Scientist: The target is a YCII-related domain-containing protein from Sphingomonadales.

Its sequence is: MKKLFLAGLLCCSLEYLPASAQNTPPKQTAPSTPSAPVALRHLVVLNKQGPNFALASKHRTEMLAHRQIYLDLTKSGEIIASGLLGSSPRVGFVLFRTDVDEQAIRSRLNDDFAIRNGILELEFLYWDIQMGAVGRPDTDTQ

The starting minibinder is: PSYLRRLSDPELYDELERLVDEGDSALLLDYFFYYFADDIEAADMDDDEREEVGKIFDYYFEKAANR

Folding the sequences together gives this model.
């Protein structure tokens, strides 16, 4: 028996920490113009079953290329976490860091045989953190 | 998740049936990647074995799509 395997999964382990924040709401007569700080906004992508999902196993090379897109973006640090979201059914969940080039990301992810052929479908979302924080991968070792 | 690795394991097929029944296509696809990705060497398969795994996943992807 020479089977050691680790999860070859899109997801990573989750970490639970209670957030501790000391903020008082500012007293202000607020301007009506929204001024959103982008630093707490994360691009999120859901990977979902498409109408042609049955074709996935017949296009092995293309599905591996699909997976490689996300591996490359994880290696670059643009994806900071990914995994499975929900509870029957689950979907693929991909969390980007706050300072990514969103138009380039959208273009890169949609330039994918699996997406073009309806094997999978993408949903792009914004996650605006209101409490707590998520870490970035350490990128200052260069 | 802990992936079942042997094609002879009846628990693998029970798990794949469960994933289809629950509509868990994301994890079904992860099982597929586990067997076919080059950077995952847990399944040291020859060409005939790869072909058989391919047919197994053809069946389960078809079931998932028709659910």
């Amino acid at each position: 028996m020479k089977k050691l395997f680790l999860a070859g999964l899109l997801c990573c382990s989750l970490e639970y920490l209670p957030a501790s924040a000391q903020n008082t709401p500012p007293k202000q007569t607020a301007p009506s113009t929204p001024s959103a700080p982008v630093a707490l906004r994360h691009l999120v992508v859901l990977n979902k079953q498409g109408p042609n999902f049955a074709l996935a196993s017949k296009h092995r090379t293309e599905m591996l290329a699909h997976r490689q897109i996300y591996l490359d973006l994880t290696k670059s640090g643009e994806i900071i976490a990914s995994g499975l979201l929900g509870s029957s059914p689950r979907v693929g969940f991909v969390l980007f860091r706050t300072d990514v080039d969103e138009q380039a990301i959208r273009s890169r992810l949609n330039d994918d045989f699996a997406i073009r052929n309806g094997i999978l479908e993408l949903e792009f979302l914004y996650w605006d953190i209101q409490m707590g924080a998520v870490g970035r991968p350490d990128t200052d070792t260069q | 998740p802990s992936y079942l690795r042997r094609l002879s394991d009846p628990e693998l097929y029970d798990e794949l049936e469960r994933l289809v029944d629950e509509g868990d296509s994301a994890l079904l696809l992860d099982y597929f990647f586990y067997y076919f990705a080059d950077d995952i060497e847990a399944a040291d398969m020859d060409d005939d074995e790869r072909e058989e795994v391919g047919k197994i996943f053809d069946y389960y992807f078809e079931k998932a799509a028709n659910r």

Colleague: All structures and effects discussed here come from a prediction model, and real binding may differ.

Scientist: The first candidate is Phe33Leu/Phe36Ile, in the binder's second helix. Phe33 lies against the target's Met63, Leu64 and Arg67, and Phe36 against its Arg60. What do smaller side chains do?

Colleague: The pair is predicted to be beneficial and becomes the parent sequence. Leu33 keeps Met63, while Ile36 reaches both Arg60 and Leu64. The binder's Phe32 trades Arg60 for the target's Ala56 and Met63. Compact aliphatic groups may fit this helical surface better than two rings.

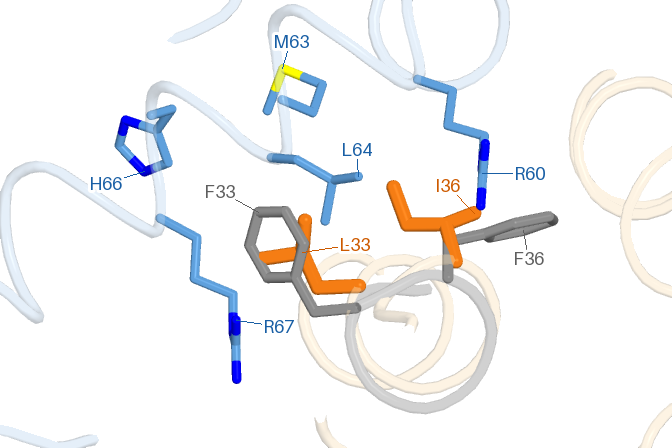
Phe33Leu/Phe36Ile near the target's Arg60, Met63, Leu64 and Arg67, with old side chains gray, new ones orange and target residues blue. Here and below, any dashes link polar atoms that lie close in one sampled model; only those that persist from model to model count as bonds in the text.

Scientist: What about Phe61Tyr/Glu62Asp in the third helix? Phe61 sits among the target's Phe53, Ala54, Ala56 and Ser57, and Glu62 grazes its Ala54 and Lys58.

Colleague: That is predicted to be strongly deleterious. No reliable binding arrangement emerges. Burying a tyrosine hydroxyl without a partner could be costly, though the shorter acid may contribute.

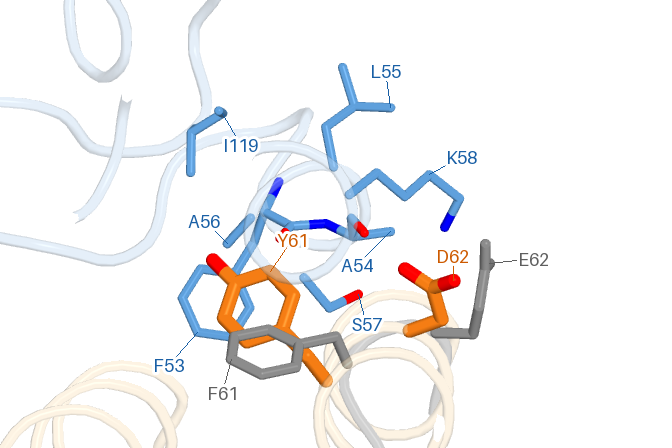
Phe61Tyr/Glu62Asp overlaid on the parent's pose, near the target's Phe53, Ala54, Ser57 and Lys58.

Scientist: Asp58Ala/Glu62Leu removes two acids. Asp58 hydrogen-bonds to the target's Ser57 and forms a salt bridge with its Lys58, which Glu62 only brushes.

Colleague: Losing both is predicted to be very harmful, and the model cannot place the binder with confidence. Neither replacement can make those polar bonds, which plausibly matters beside a lysine.

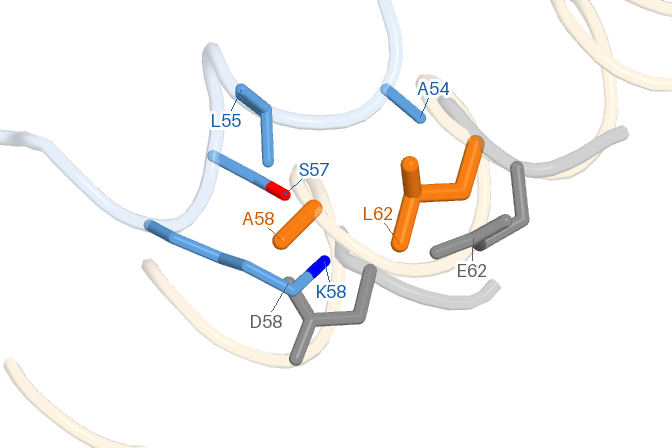
Asp58Ala/Glu62Leu overlaid on the parent's pose, beside the target's Ser57 and Lys58.

Scientist: In the second helix, Leu28 only skims the target's Phe53. How does Leu28Phe fare?

Colleague: It is predicted to be highly deleterious. The new ring does rest against Phe53, so the contacts don't explain the loss. More contact does not guarantee a better design.

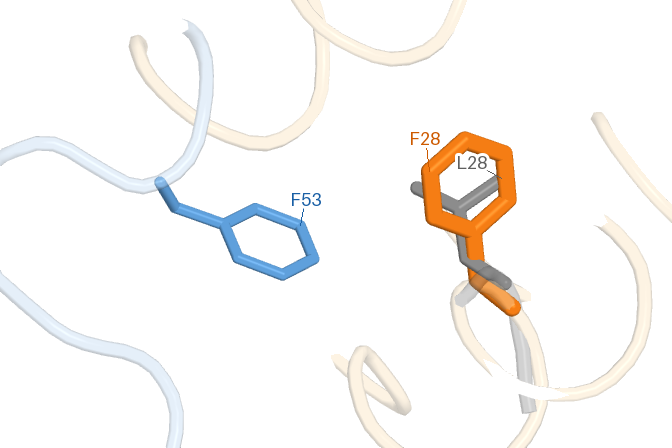
Leu28Phe beside the target's Phe53.

Scientist: And Asp9Pro, in the first helix? Asp9 has no consistent contact with the target.

Colleague: This edit is predicted to be helpful, and it joins the parent sequence. Pro9 makes no steady contact either, and the binder's Leu29 loses touch with the target's Met63. Proline restricts the backbone, so the benefit may come through the binder's own shape.

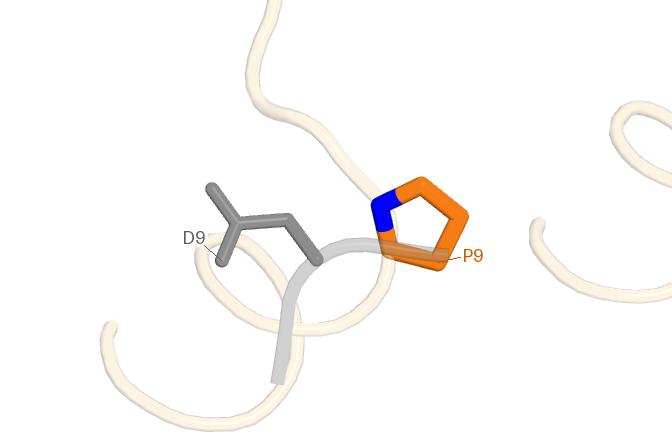
Asp9Pro, with no target residue close enough to draw.

Scientist: Leu33Phe/Ile36Phe restores the original rings. Leu33 now touches the target's Met63 and Arg67, and Ile36 its Arg60 and Leu64.

Colleague: The reversal is predicted to be severely harmful, leaving no trustworthy pose. That supports the idea that two rings together suit this patch poorly, without showing which matters more.

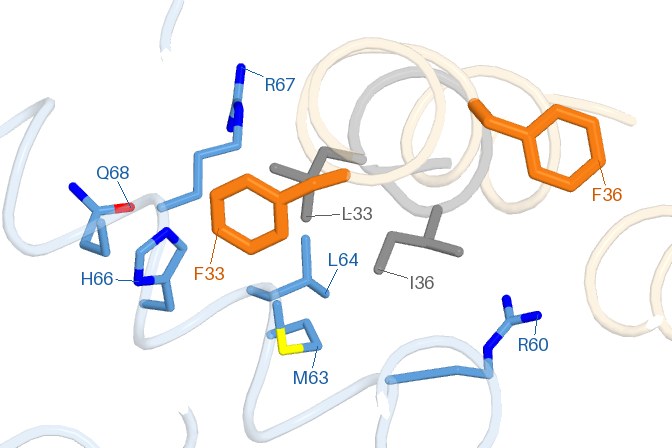
Leu33Phe/Ile36Phe overlaid on the parent's pose, near the target's Arg60, Met63, Leu64 and Arg67.

Scientist: Consider Ala37Ser/Tyr59Glu. Ala37, in a loop, just reaches the target's Leu64 and Arg67. Tyr59, in the third helix, has no lasting target contact.

Colleague: These are predicted to be neutral, so the parent sequence stays. Ser37 grazes the same residues, Glu59 finds no partner, and the binder's Leu29 regains the target's Met63. Both positions seem peripheral enough to accept these polar groups.

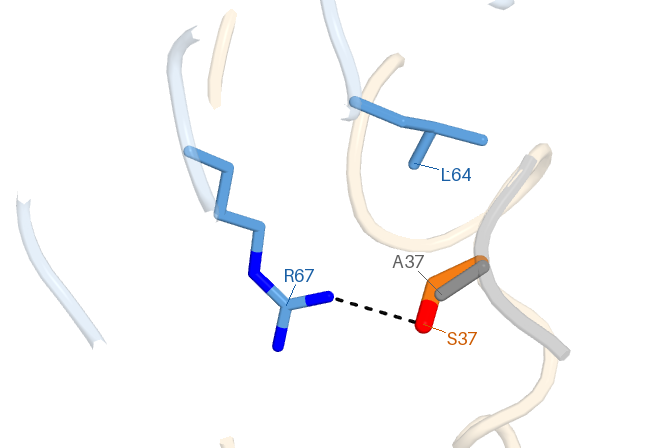
Ala37Ser near the target's Leu64 and Arg67.

Scientist: What happens with Asp24Glu/Leu29Phe? Asp24, in the loop before the second helix, forms a salt bridge with the target's Arg90. Leu29 nestles against its Phe53 and Leu120.

Colleague: The combination is predicted to be strongly deleterious. Glu24 keeps the bridge and Phe29 adds the target's Met63, but the binder shifts. Its Glu22 loses a backbone hydrogen bond to the target's Ser88, and its Asp58 loses both Ser57 and Lys58. The larger side chains may push those partners apart.

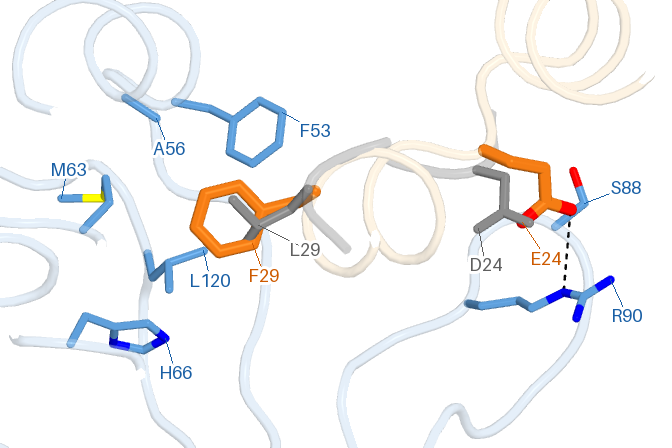
Asp24Glu/Leu29Phe with the target's Phe53, Met63, Arg90 and Leu120.

Scientist: Next is Phe61Met/Ala64Ile. Phe61 covers the target's Phe53, Ala54, Ala56 and Ser57. Ala64, also in the third helix, touches Phe53 and hydrogen-bonds through its backbone to the target's Gln49.

Colleague: This candidate is predicted to be harmful. Met61 misses Ser57, Ile64 loses the Gln49 bond, and the binder's Phe32 leaves the target's Ala56 and Met63. Methionine may fill the site less well than a flat ring, or branched isoleucine may sit awkwardly.

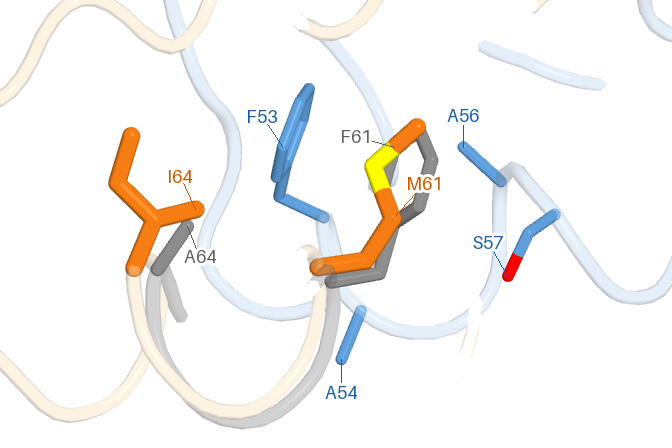
Phe61Met/Ala64Ile against the target's Phe53, Ala54, Ala56 and Ser57.

Scientist: Ala37Trp puts a large ring where alanine scarcely meets the target's Leu64 and Arg67. What follows?

Colleague: Tryptophan is predicted to be very harmful. It lies against the target's Arg60 and Leu64, but with the binder docked differently. Since serine is tolerated, bulk is the likely problem.

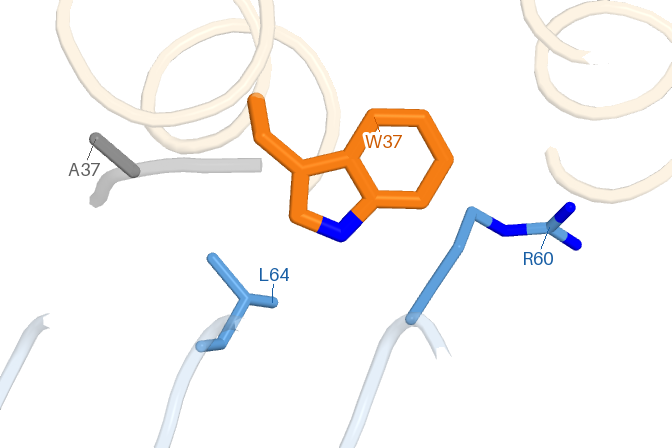
Ala37Trp near the target's Arg60 and Leu64, with the old binder overlaid on the new pose.

Scientist: How about Ile36Phe/Ala64Gln? Ile36 contacts the target's Arg60 and Leu64, while Ala64 has its backbone bond to the target's Gln49 and touches Phe53.

Colleague: Together they are predicted to be harmless but no better, and neither is kept. Gln64 retains alanine's contacts and adds a hydrogen bond to Gln49. Phe36 loses Leu64, and as the binder shifts, its Phe32 swaps the target's Ala56 and Met63 for Arg60. A gain and a loss may be cancelling.

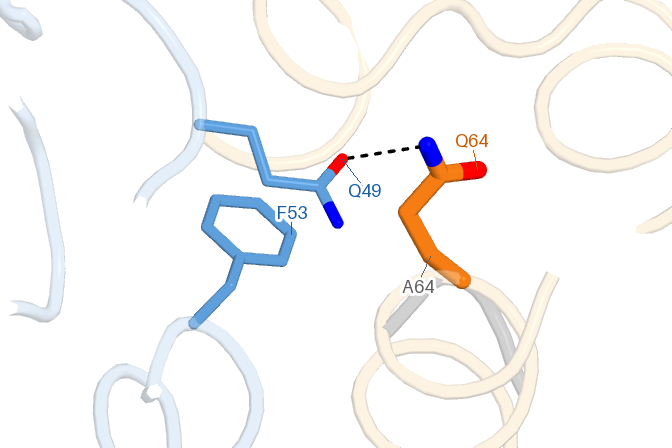
Ala64Gln beside the target's Gln49 and Phe53.

Scientist: Then there is Leu29Met/Ala65Met. Leu29 rests on the target's Phe53 and Leu120, and Ala65, near the binder's end, on the target's Ala54.

Colleague: The methionines are predicted to be highly deleterious, with no dependable placement of the binder. Both sites may be too snug for a longer chain, although either edit alone could be responsible.

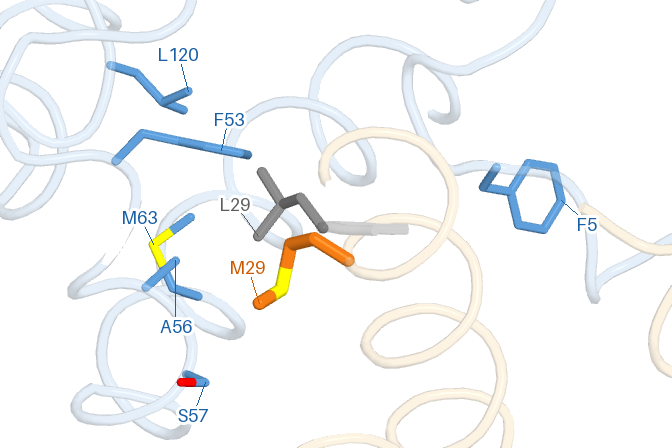
Leu29Met near the target's Phe53, Met63 and Leu120.

Scientist: Phe57Tyr adds only a hydroxyl. The binder's Phe57, in the third helix, lightly brushes the target's Ser57.

Colleague: It is predicted to be strongly harmful. Tyr57 brushes the same serine, but the pose moves. The binder's Ala26 loses the target's Arg90, and its Phe32 loses Ala56 and Met63. The hydroxyl might disturb how the binder's helices fit together.

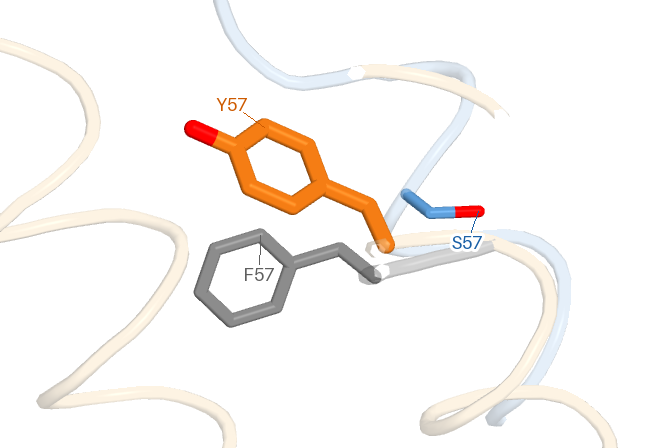
Phe57Tyr next to the target's Ser57.

Scientist: What of Ala26Thr, early in the second helix, where alanine sits against the target's Arg90?

Colleague: Threonine is predicted to be severely deleterious, and no convincing complex forms. Its branched side chain may need more room than is available, and it favors helices less than alanine does.

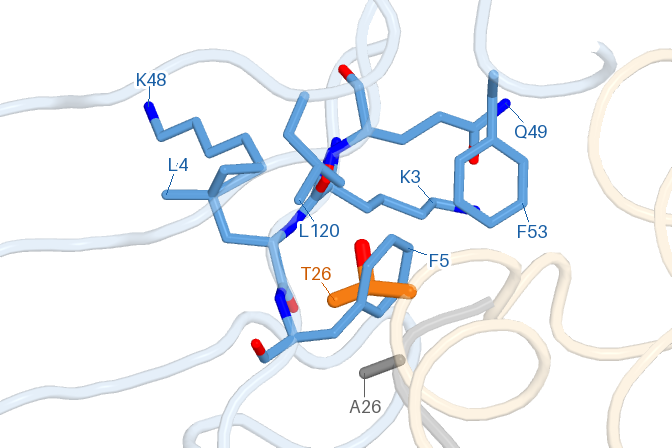
Ala26Thr overlaid on the parent's pose, with the target's Lys48, Gln49, Phe53 and Leu120.

Scientist: Take Leu29Lys/Ala37Gly. Leu29 meets the target's Phe53 and Leu120, and Ala37 is at the fringe of its Leu64 and Arg67.

Colleague: This pair is predicted to be very harmful, leaving the binder's position uncertain. A charge on that hydrophobic patch is a likely cost, and glycine may also loosen the loop.

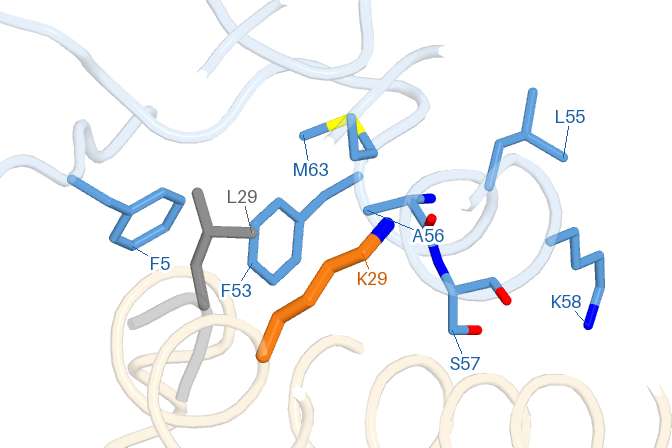
Leu29Lys overlaid on the parent's pose, near the target's Phe53, Ala56 and Met63.

Scientist: And Leu33Tyr/Asp58Glu? Leu33 lies on the target's Met63 and Arg67, while Asp58 bonds to its Ser57 and Lys58.

Colleague: The result is predicted to be deleterious. Tyr33 adds the target's Leu64 and a hydrogen bond to the Met63 backbone, and the binder's Asp39 pairs with Arg67. Glu58 keeps the Lys58 bridge but loses Ser57. That lost bond, or the bulk at position 33, may outweigh the gains.

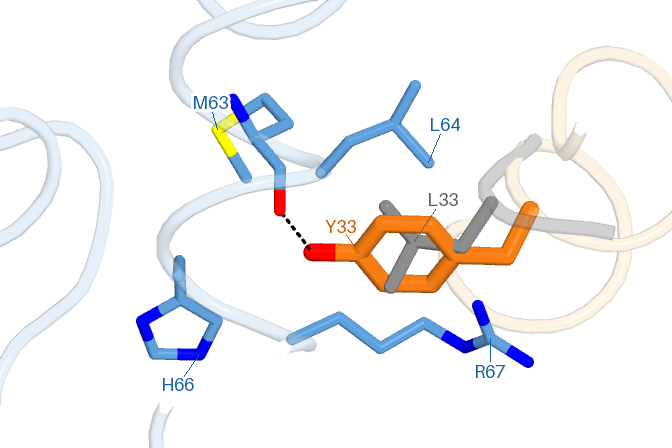
Leu33Tyr against the target's Met63, Leu64, His66 and Arg67.

Scientist: Glu41Asp shortens a loop residue that has no regular contact with the target. Does it matter?

Colleague: It is predicted to be neutral and is not carried forward. Asp41 also stays clear of the target and preserves the charge, which probably explains the indifference.

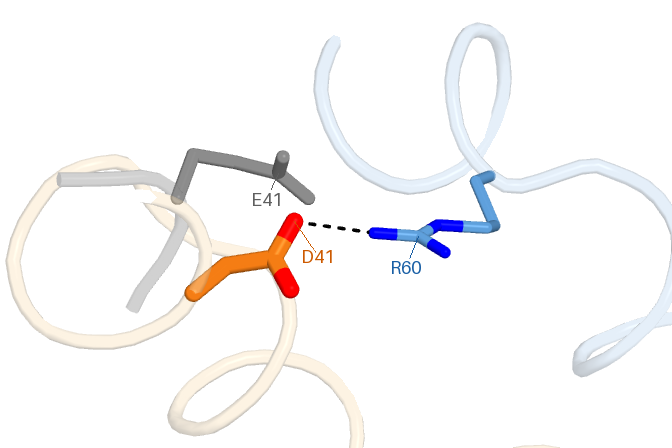
Glu41Asp with the target's Arg60.

Scientist: What about Ile40Thr/Ala64Gln? Ile40, in that same loop, makes no steady target contact. Ala64 touches the target's Phe53 and bonds to Gln49 through its backbone.

Colleague: The pair is predicted to be beneficial and becomes the parent sequence. Gln64 stays on Phe53 and hydrogen-bonds to Gln49, though the backbone bond goes, and Thr40 grazes the target's Arg67. The binder's Tyr3, Leu28 and Asp39 gain the target's Leu84, Phe53 and Arg67, respectively, while its Asp58 loses the Lys58 bridge. Pairing amides and a more polar loop could both help, but neither edit appears alone.

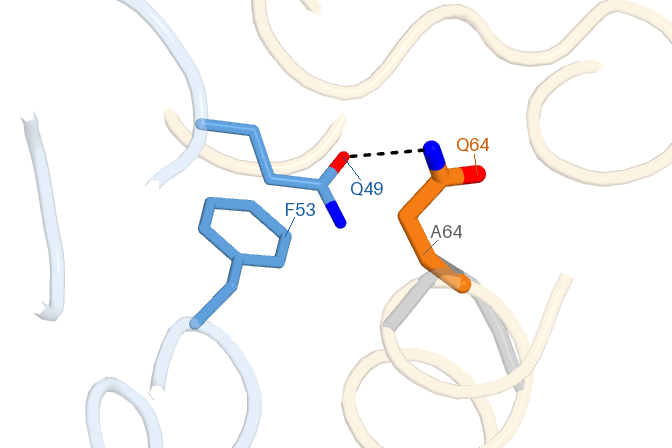
Ala64Gln with the target's Gln49 and Phe53.

Scientist: How does Asp24Gln/Ala65Leu do? Asp24 lies against the target's Arg90 in a salt bridge, and Ala65 touches its Ala54.

Colleague: It is predicted to be strongly deleterious. Gln24 hydrogen-bonds to the backbone of the target's Ser87 and Arg90, but the bridge is gone. Leu65 adds the target's Pro51, while the binder's Leu28 loses Phe53. The new contacts may not repay the lost charge pairing, or leucine may be too large.

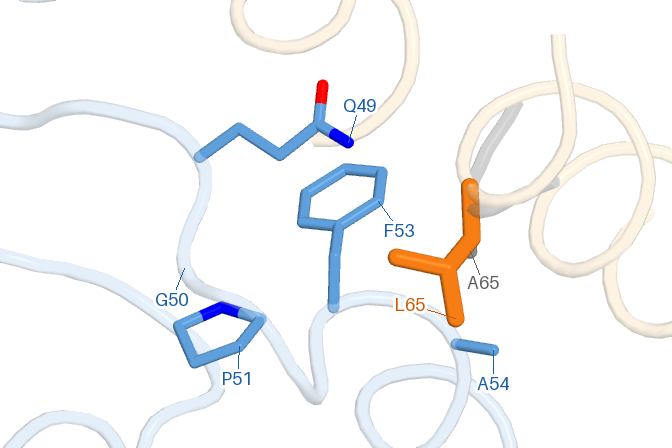
Ala65Leu near the target's Pro51, Phe53 and Ala54.

Scientist: Which design comes out best overall?

Colleague: The one carrying Asp9Pro/Phe33Leu/Phe36Ile/Ile40Thr/Ala64Gln. It is predicted to be far better than the start, with a confidently modelled interface.

Its sequence is: PSYLRRLSPPELYDELERLVDEGDSALLLDYFLYYIADDTEAADMDDDEREEVGKIFDYYFEKQANR

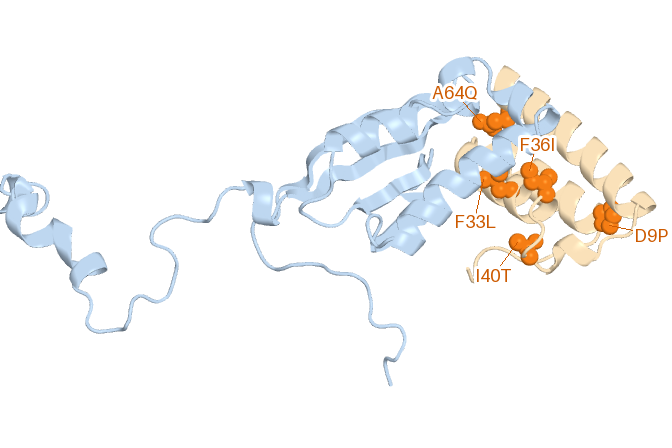
The final complex, with the target pale blue, the binder pale orange and the side chains changed from the start as orange spheres.

Scientist: So what does this target want from a binder?

Colleague: The predictions favor a closely fitted hydrophobic center. The binder's Leu28, Leu29, Phe61 and Gln64 surround the target's Phe53, and its Phe32 covers Ala56, Ser57 and Met63. Medium aliphatic side chains at binder positions 33 and 36 suit the target helix from Arg60 to Arg67. The binder's Tyr3 and Leu27 meet the target's Leu84, and small residues are favored at 26 and 65, against the target's Val91 and Ala54.

Around that center, the predictions favor polar partners: the binder's Asp24 for the target's Arg90, Asp39 for Arg67, Asp58 for Ser57, and Ser25 and Gln64 for Gln49. Several of these preferences rest on paired edits or modelled contacts alone.

They disfavor new rings at binder positions 28 and 37, rings at both 33 and 36, threonine at 26 and tyrosine at 57. Every candidate replacing Asp24, Leu29, Asp58 or Phe61 also fares worse, though always alongside another edit. Extra bulk that gains a contact but displaces the binder is best avoided.